Substitutions in a minibinder against human Spartin

The target was human Spartin, represented by this sequence: GSSGSSGEPAEIKIIREAYKKAFLFVNKGLNTDELGQKEEAKNYYKQGIGHLLRGISISSKESEHTGPGWESARQMQQKMKETLQNVRTRLEILEKGLATSLQNDLQEVPSGPSSG

The starting design was a 75-residue minibinder: NEEEKKRRKKMRRILRKLRKETPRLIRELYRHAAAGRKEAAARTDRELVRASKELFINLPKQQEQQDAERAAAAQ

The two are predicted to dock like this:
């Protein structure tokens, strides 16, 4: 089957996919954050956090998982752990309204679909 | 090889600096916000976002590029 011919454990693929999605959303969060779009940024960060948690939850113990593929997965997980801590802090800052411009509240005006 | 080791050392130094910088910027942001210094808070907030982009987006991409260059050079 494909698992035998590809040789890559499904867990590694799951970690890699979670890594990719997490950083996609974290990047979108940082970009919208830079633009002052607080609600969009918070939304993206929350999605990123979900993927970070998912990727971190996969077991990658060195005693059970060897080889360069697993070493790479563990490195991704380490980066995800660091990112998670930072993104949670950033989300908290945004939720407390410490992100500066006091009143880029303009971004919170219905930017489209809110109520219509 | 030795060039790779030097680049890895440099990357580690940059990462260490950024990991120290982000908590410092967070503390500055809180101080400026508490003092009502809106312009300073906005500037600090922007610096914090930029530092986060370096740490989580740009540096990982640089590492991946360097790894790809190393793999190609080994051919």
């Amino acid at each position: 089957g494909s698992s035998g011919s590809s040789g890559e454990p499904a867990e590694i693929k799951i970690i890699r996919e979670a890594y990719k999605k997490a950083f996609l959303f974290v990047n979108k969060g940082l970009n919208t954050d830079e633009l002052g779009q607080k609600e969009e940024a918070k939304n993206y960060y929350k999605q990123g956090i979900g993927h970070l948690l998912r990727g971190i939850s996969i077991s990658s113990k060195e005693s059970e998982h060897t080889g360069p593929g697993w070493e790479s997965a563990r490195q991704m997980q380490q980066k995800m752990k660091e990112t998670l801590q930072n993104v949670r802090t950033r989300l908290e800052i945004l939720e407390k309204g410490l992100a500066t411009s006091l009143q880029n509240d303009l971004q919170e005006v219905p930017s489209g679909p809110s109520s219509g | 090889n030795e060039e790779e080791k030097k680049r890895r050392k440099k990357m580690r130094r940059i990462l260490r600096k950024l990991r120290k910088e982000t908590p410092r910027l967070i503390r500055e942001l809180y101080r400026h916000a508490a003092a009502g210094r809106k312009e300073a808070a906005a500037r600090t907030d922007r610096e914090l976002v930029r530092a986060s982009k370096e740490l989580f987006i740009n540096l990982p991409k640089q590492q991946e590029q360097q790894d790809a260059e190393r793999a190609a050079a080994a051919q």

All structures and binding effects described here are computed estimates, which only experiment could confirm.

The first mutant, Q66R, was favored by the calculation. Position 66 lies in the binder's second helix, and neither the glutamine nor the arginine made a steady contact with the target, so the contacts did not explain the gain. The mutant became the incumbent, the best design so far and the basis for the next substitution.

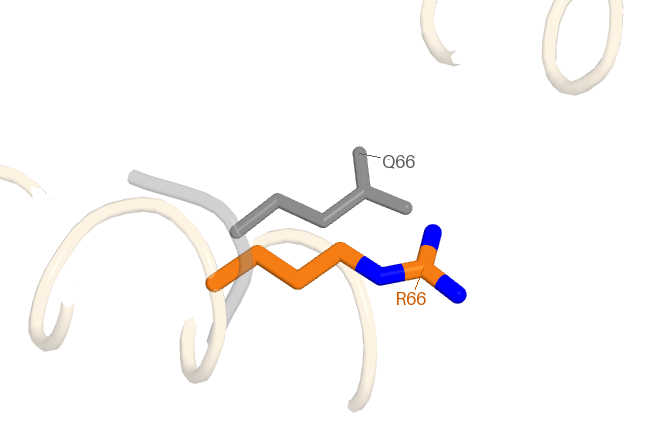
Q66R, with the old side chain gray and the new one orange; target residues, blue in these close-ups, are too distant to appear here. Only one of the repeated predictions is pictured each time, with dashes for its possible hydrogen bonds; only those that persist from model to model count as bonds in the text.

F56L, also in the second helix, was predicted to be beneficial. The phenylalanine had rested against the target's Glu82, Thr83 and Asn86, and the leucine kept Thr83 and Asn86 while giving up Glu82. A smaller, more flexible hydrophobic group may have fitted this rather polar surface more comfortably than a rigid ring. Leu56 joined Arg66 in the incumbent.

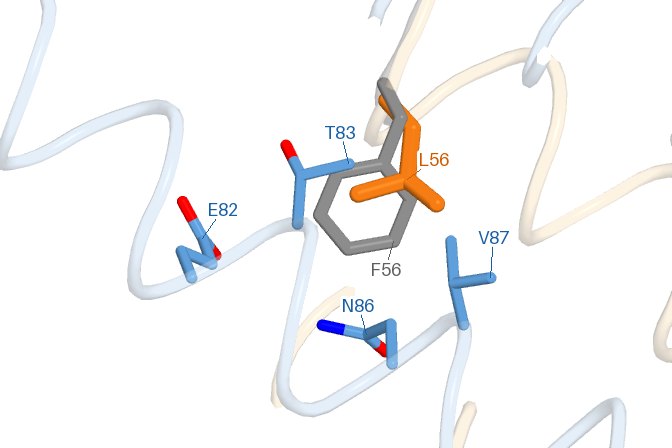
F56L beside the target's Glu82, Thr83, Asn86 and Val87.

L48A was predicted to be severely damaging. The binder's Leu48, in the second helix, only grazed the target's Arg90 and Ile93, yet with alanine the binder could no longer be placed with confidence. Such light contact hardly accounted for the loss, and the leucine may also have supported the packing between the binder's own helices.

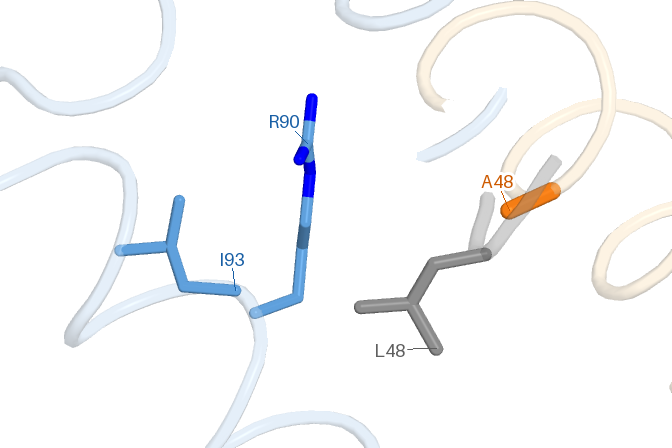
L48A with the target's Arg90 and Ile93.

The calculation strongly disfavored I57F. Ile57, on the same helix, had packed against the target's Phe23 and Asn27, whereas the phenylalanine retained only Asn27. An aromatic ring might seem a natural partner for Phe23, but this one apparently could not occupy the space as the compact, branched isoleucine had.

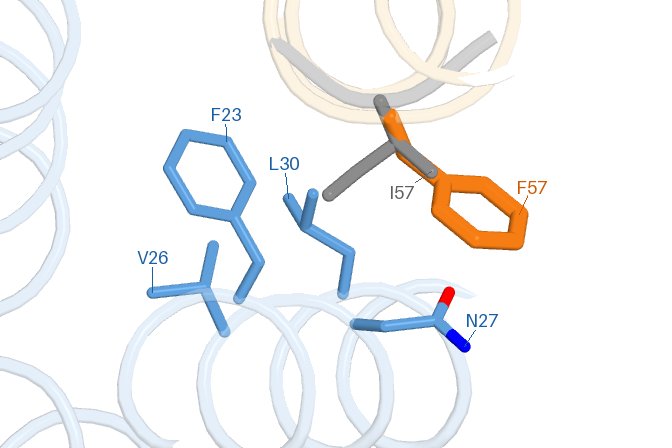
I57F near the target's Phe23, Val26, Asn27 and Leu30.

V49A was expected to hurt badly. In the incumbent, Val49 of the second helix lay against the target's Asp33 and Glu34, and the alanine mutant had no reliable binding position. Although both neighbors are acidic, their side chains also have carbon atoms to pack against, and the valine probably filled a space that a lone methyl group could not.

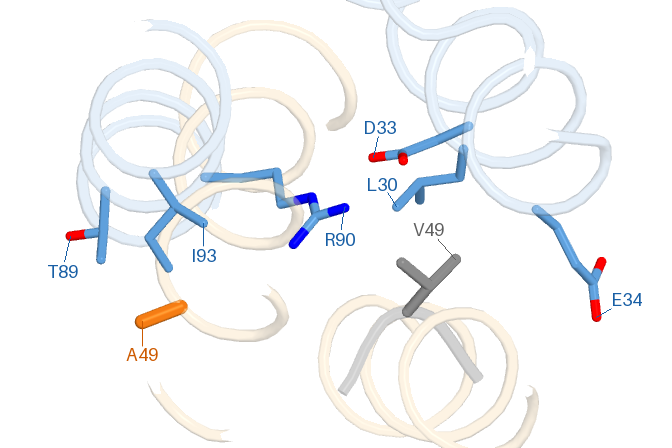
V49A, laid onto the earlier design's pose, with target residues including Leu30, Asp33 and Glu34.

R19Y, in the first helix, was predicted to be harmful. The binder's Arg19 had formed a salt bridge with the target's Glu82, which the tyrosine replaced with a hydrogen bond. The binder's Leu29 gained packing against the target's Leu98, but this did not make up the difference. Glu82 seemed better served by an opposite charge than by a neutral donor.

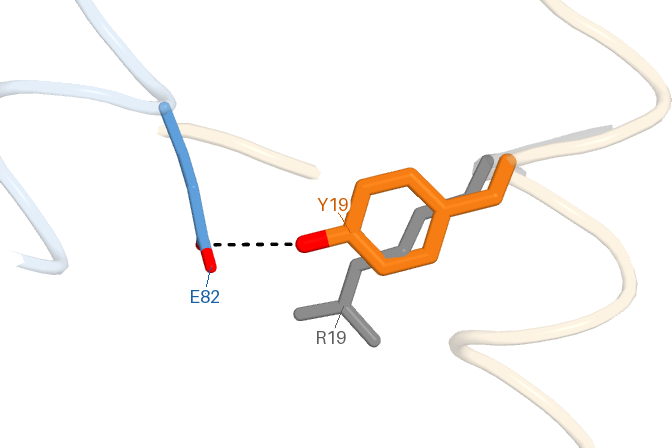
R19Y and the target's Glu82.

D45M was predicted to be highly deleterious. The binder's Asp45, in the second helix, sat close to the like charge of the target's Asp33, but it also formed salt bridges with the target's Lys38 and Arg90 and packed against Ala99. With methionine, no dependable complex emerged. Any relief from repulsion was presumably far outweighed by the loss of a carboxylate between basic side chains.

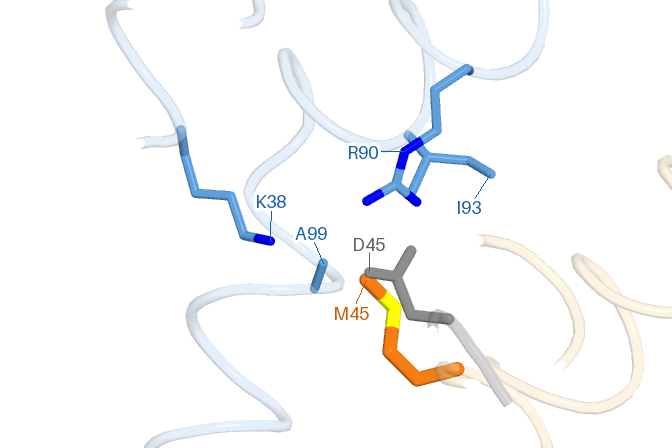
D45M among the target's Lys38, Arg90, Ile93 and Ala99.

L56V was strongly disfavored by the calculation. The valine kept the leucine's contacts with the target's Thr83 and Asn86 and even added Phe23 and Leu30. Elsewhere, however, the binder's Lys38 lost a salt bridge to the target's Asp105, and its Ile57 came away from Phe23. Valine is shorter than leucine and less comfortable in a helix, which may have altered how the helix sat. Leucine thus outperformed both a larger and a smaller side chain here.

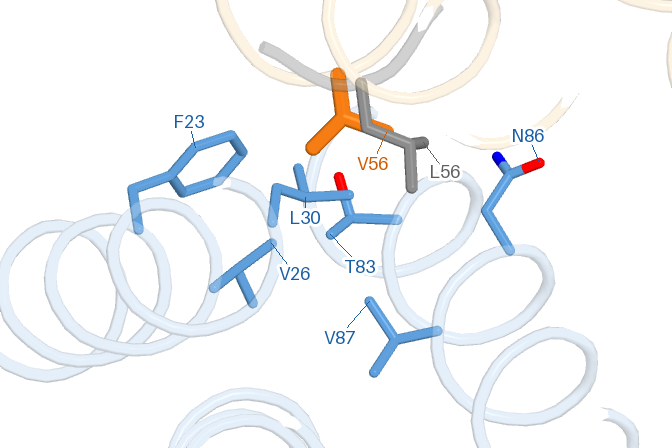
L56V with target residues including Phe23, Leu30, Thr83 and Asn86.

V49D was predicted to be very harmful. It put a carboxylate where the valine had packed against the target's Asp33 and Glu34, and the model no longer settled on a credible arrangement. Charge repulsion may have contributed, but since alanine had also fared badly, the likely common cause was the loss of valine's hydrophobic bulk.

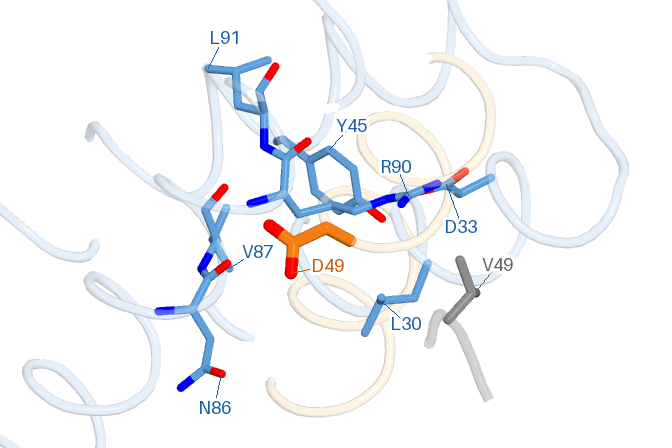
V49D, laid onto the earlier design's pose, with target residues including Leu30, Asp33 and Arg90.

R50T was predicted to be neutral. Arg50, in the binder's second helix, merely brushed the target's Glu34, and the threonine did the same. Despite the nearby acid, the positive charge seemed to contribute little. The incumbent kept its arginine.

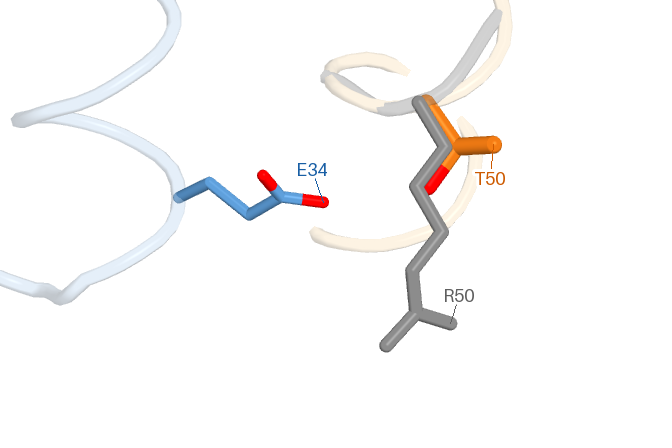
R50T next to the target's Glu34.

T22Y was expected to hurt considerably. Thr22, in the first helix, had been in marginal contact with the target's Asn86, and the much larger tyrosine only skimmed Asn86 and Thr89. The binder's Leu29 gained packing on the target's Leu98, but the salt bridges from binder Arg19 to target Glu82 and from binder Lys38 to target Asp105 were lost. The ring may have displaced the binder enough to break these pairs while offering little itself.

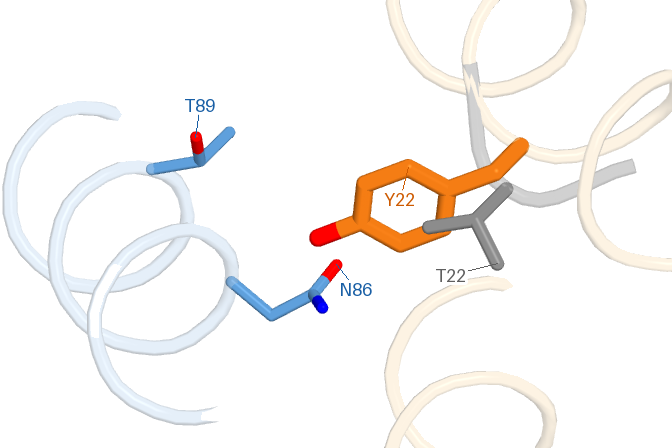
T22Y with the target's Asn86 and Thr89.

E4A was predicted to be harmless. Near the start of the first helix, neither glutamate nor alanine engaged the target steadily, which fitted the lack of effect. The binder's distant Glu64 picked up packing against the target's Tyr19, with no overall benefit, and the substitution was not kept.

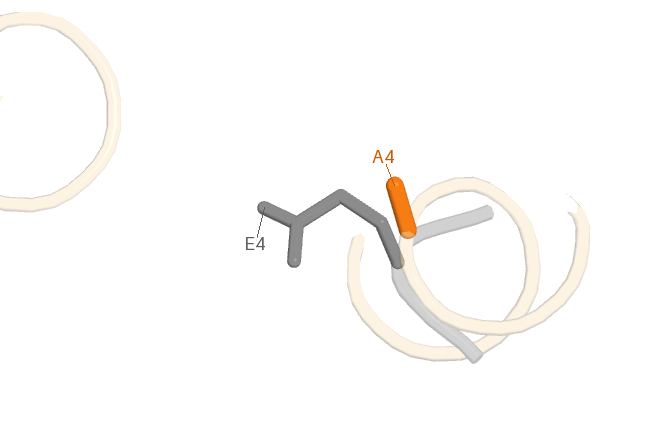
E4A, with the old binder laid onto the new pose and no target residue near enough to be drawn.

E64Q was predicted to be deleterious. Glu64, in the second helix, had been hydrogen-bonded to the target's Tyr19, while the glutamine found no lasting partner. The binder's Leu55 gained packing on the target's Glu82, but its Lys38 lost the salt bridge to the target's Asp105. A carboxylate accepts a hydrogen bond from a tyrosine hydroxyl more strongly than an amide does, which may partly explain the result.

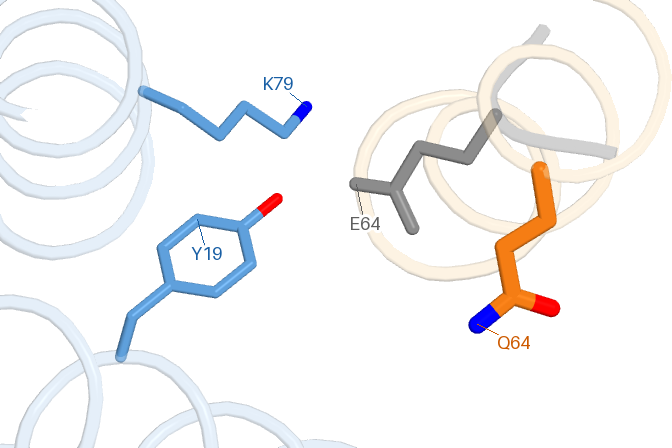
E64Q near the target's Tyr19 and Lys79.

L55Y was predicted to be tolerated, with no net gain. Leu55, in the second helix, had only light contact with the target's Glu82 and Asn86; the tyrosine hydrogen-bonded to the former and packed against the latter. The binder also shifted. Its Leu56 traded the target's Asn86 for Leu30, its Leu59 gained Phe23 and Lys79, and its Ile57 lost Phe23 and Asn27. These exchanges apparently cancelled out, and the incumbent stood.

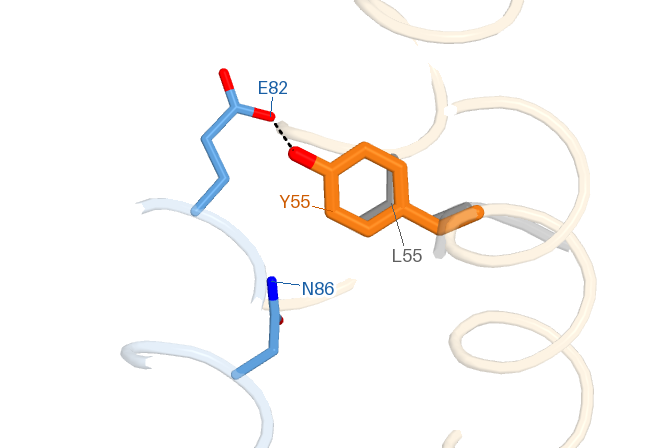
L55Y against the target's Glu82 and Asn86.

The calculation heavily disfavored E39M. The binder's Glu39, in the second helix, had no persistent contact with the target, yet the methionine mutant could not be positioned convincingly. The contacts offered no explanation, although an effect on the binder's own structure or charge balance was possible.

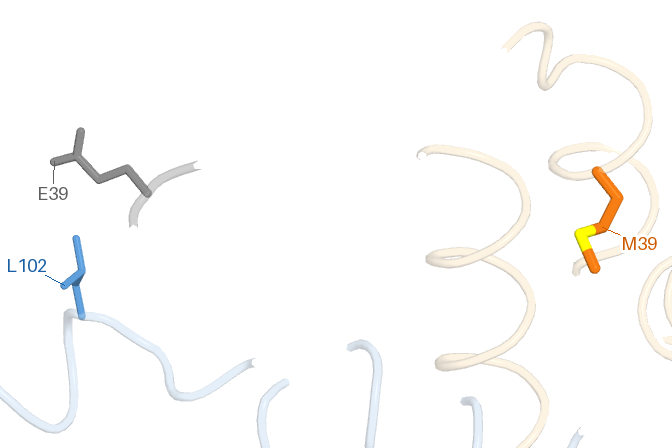
E39M, laid onto the earlier design's pose, with the target's Leu102.

P60M was predicted to be advantageous. Pro60, within the second helix, had made no steady target contact, whereas the methionine packed against the target's Phe23. The binder shifted, so that its Leu56 left the target's Thr83 and Asn86 for Phe23, Val26 and Asn27, and its Ile57 lost Phe23. Methionine's flexible, nonpolar chain suits an aromatic surface, and removing a proline restores a backbone hydrogen-bond donor to the helix; either or both could have produced the gain. The new incumbent carried Leu56, Met60 and Arg66.

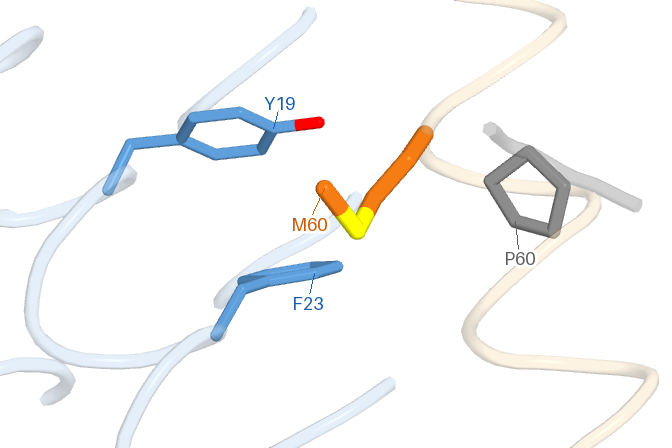
P60M with the target's Tyr19 and Phe23.

R66Y was predicted to be neutral. In this incumbent Arg66 did reach the target, packing against Gln75 while lying close to the like charge of Lys79. The tyrosine removed that charge, kept Gln75, and added packing on the target's Ser72 and a hydrogen bond to Glu71. However, the binder's Arg70 lost its packing on Ser72 and its hydrogen bond to Gln75, so one residue seemed to profit at its neighbor's expense. Arg66 was retained.

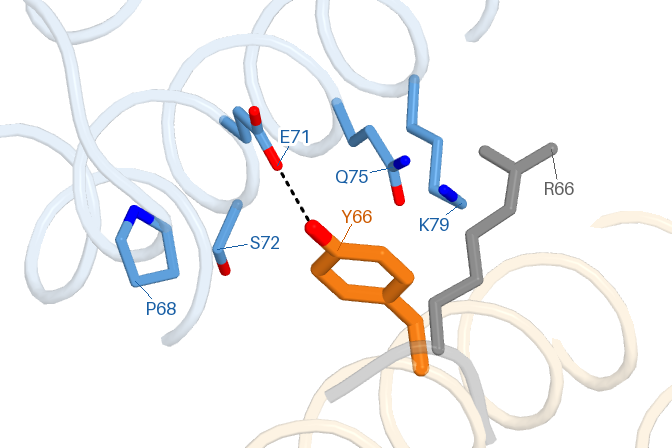
R66Y among the target's Pro68, Glu71, Ser72, Gln75 and Lys79.

Y30R was predicted to be very damaging. The binder's Tyr30, in the first helix, had packed against the target's Ile93 and the loop residue Leu98, and with arginine the predicted docking became unreliable. These aliphatic side chains probably needed the broad nonpolar face of the ring, for which a flexible, charged side chain was a poor replacement.

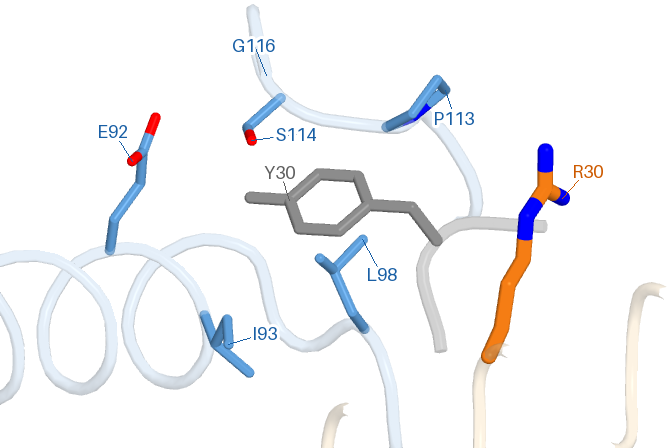
Y30R, laid onto the earlier design's pose, with target residues including Glu92, Ile93 and Leu98.

L59I was expected neither to help nor to hurt. Leu59, in the second helix, had packed against the target's Lys79 and Glu82. The isoleucine kept Lys79 and exchanged Glu82 for Phe23, while the binder's Arg66 lost contact with the target's Gln75. The site seemed to accept either isomer, and the leucine stayed.

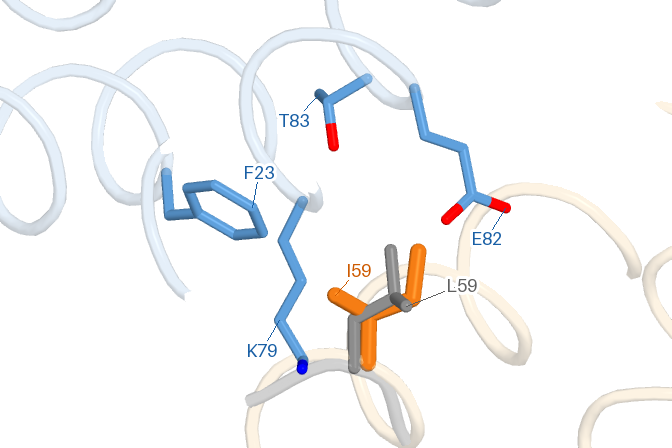
L59I with the target's Phe23, Lys79, Glu82 and Thr83.

The best design overall combined Q66R, F56L and P60M. The calculation favored it by a wide margin over the starting design and modelled its interface with confidence. Its sequence was: NEEEKKRRKKMRRILRKLRKETPRLIRELYRHAAAGRKEAAARTDRELVRASKELLINLMKQQEQRDAERAAAAQ

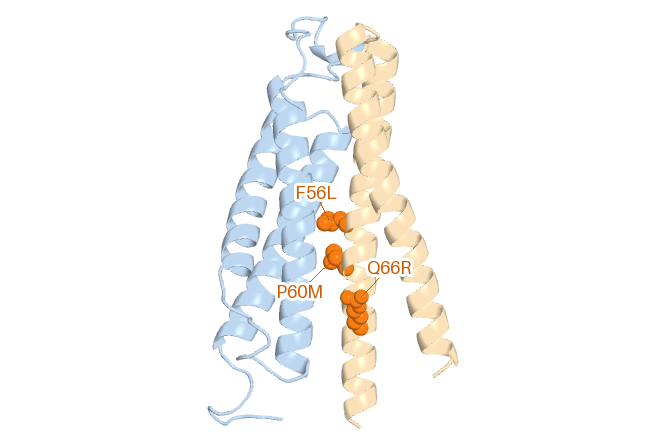
The whole final complex, with the target pale blue, the binder pale orange and the side chains that differ from the start as orange spheres.

Taken together, the predictions favored a binder that covered two hydrophobic areas of Spartin with well-fitted side chains. At the target's Phe23, Val26 and Leu30, they preferred leucine at binder position 56 and methionine at 60, with isoleucine rather than phenylalanine at neighboring 57. At the target's Ile93 and Leu98, they preferred tyrosine to arginine at binder position 30, flanked by the untested Leu29 and Ala33. Binder positions 48 and 49 appeared to need the nonpolar bulk of leucine and valine, while 59 accepted leucine or isoleucine.

Around this packing, the predictions favored complementary charges: the binder's Arg19 against the target's Glu82, and its Asp45 against the target's Arg90. The final model also paired binder Lys53 with target Glu34 and binder Arg70 with target Glu71, and had the binder's Gln62, Gln63 and Asp67 hydrogen-bonding to the target's Lys79 or Ser72, although none of these was varied. Arginine at binder position 66 was preferred to glutamine, with tyrosine later doing about as well, and positions 4, 50 and 55 tolerated the substitutions tried.

The changes to avoid, according to the predictions, were shrinking the binder's Leu48, Val49 or Leu56, putting a charge at 30 or 49, placing a large ring at 22 or 57, and removing the charge at 19, 39, 45 or 64. A new contact was not enough to make a substitution favorable, since it often came at the cost of interactions elsewhere along the helices.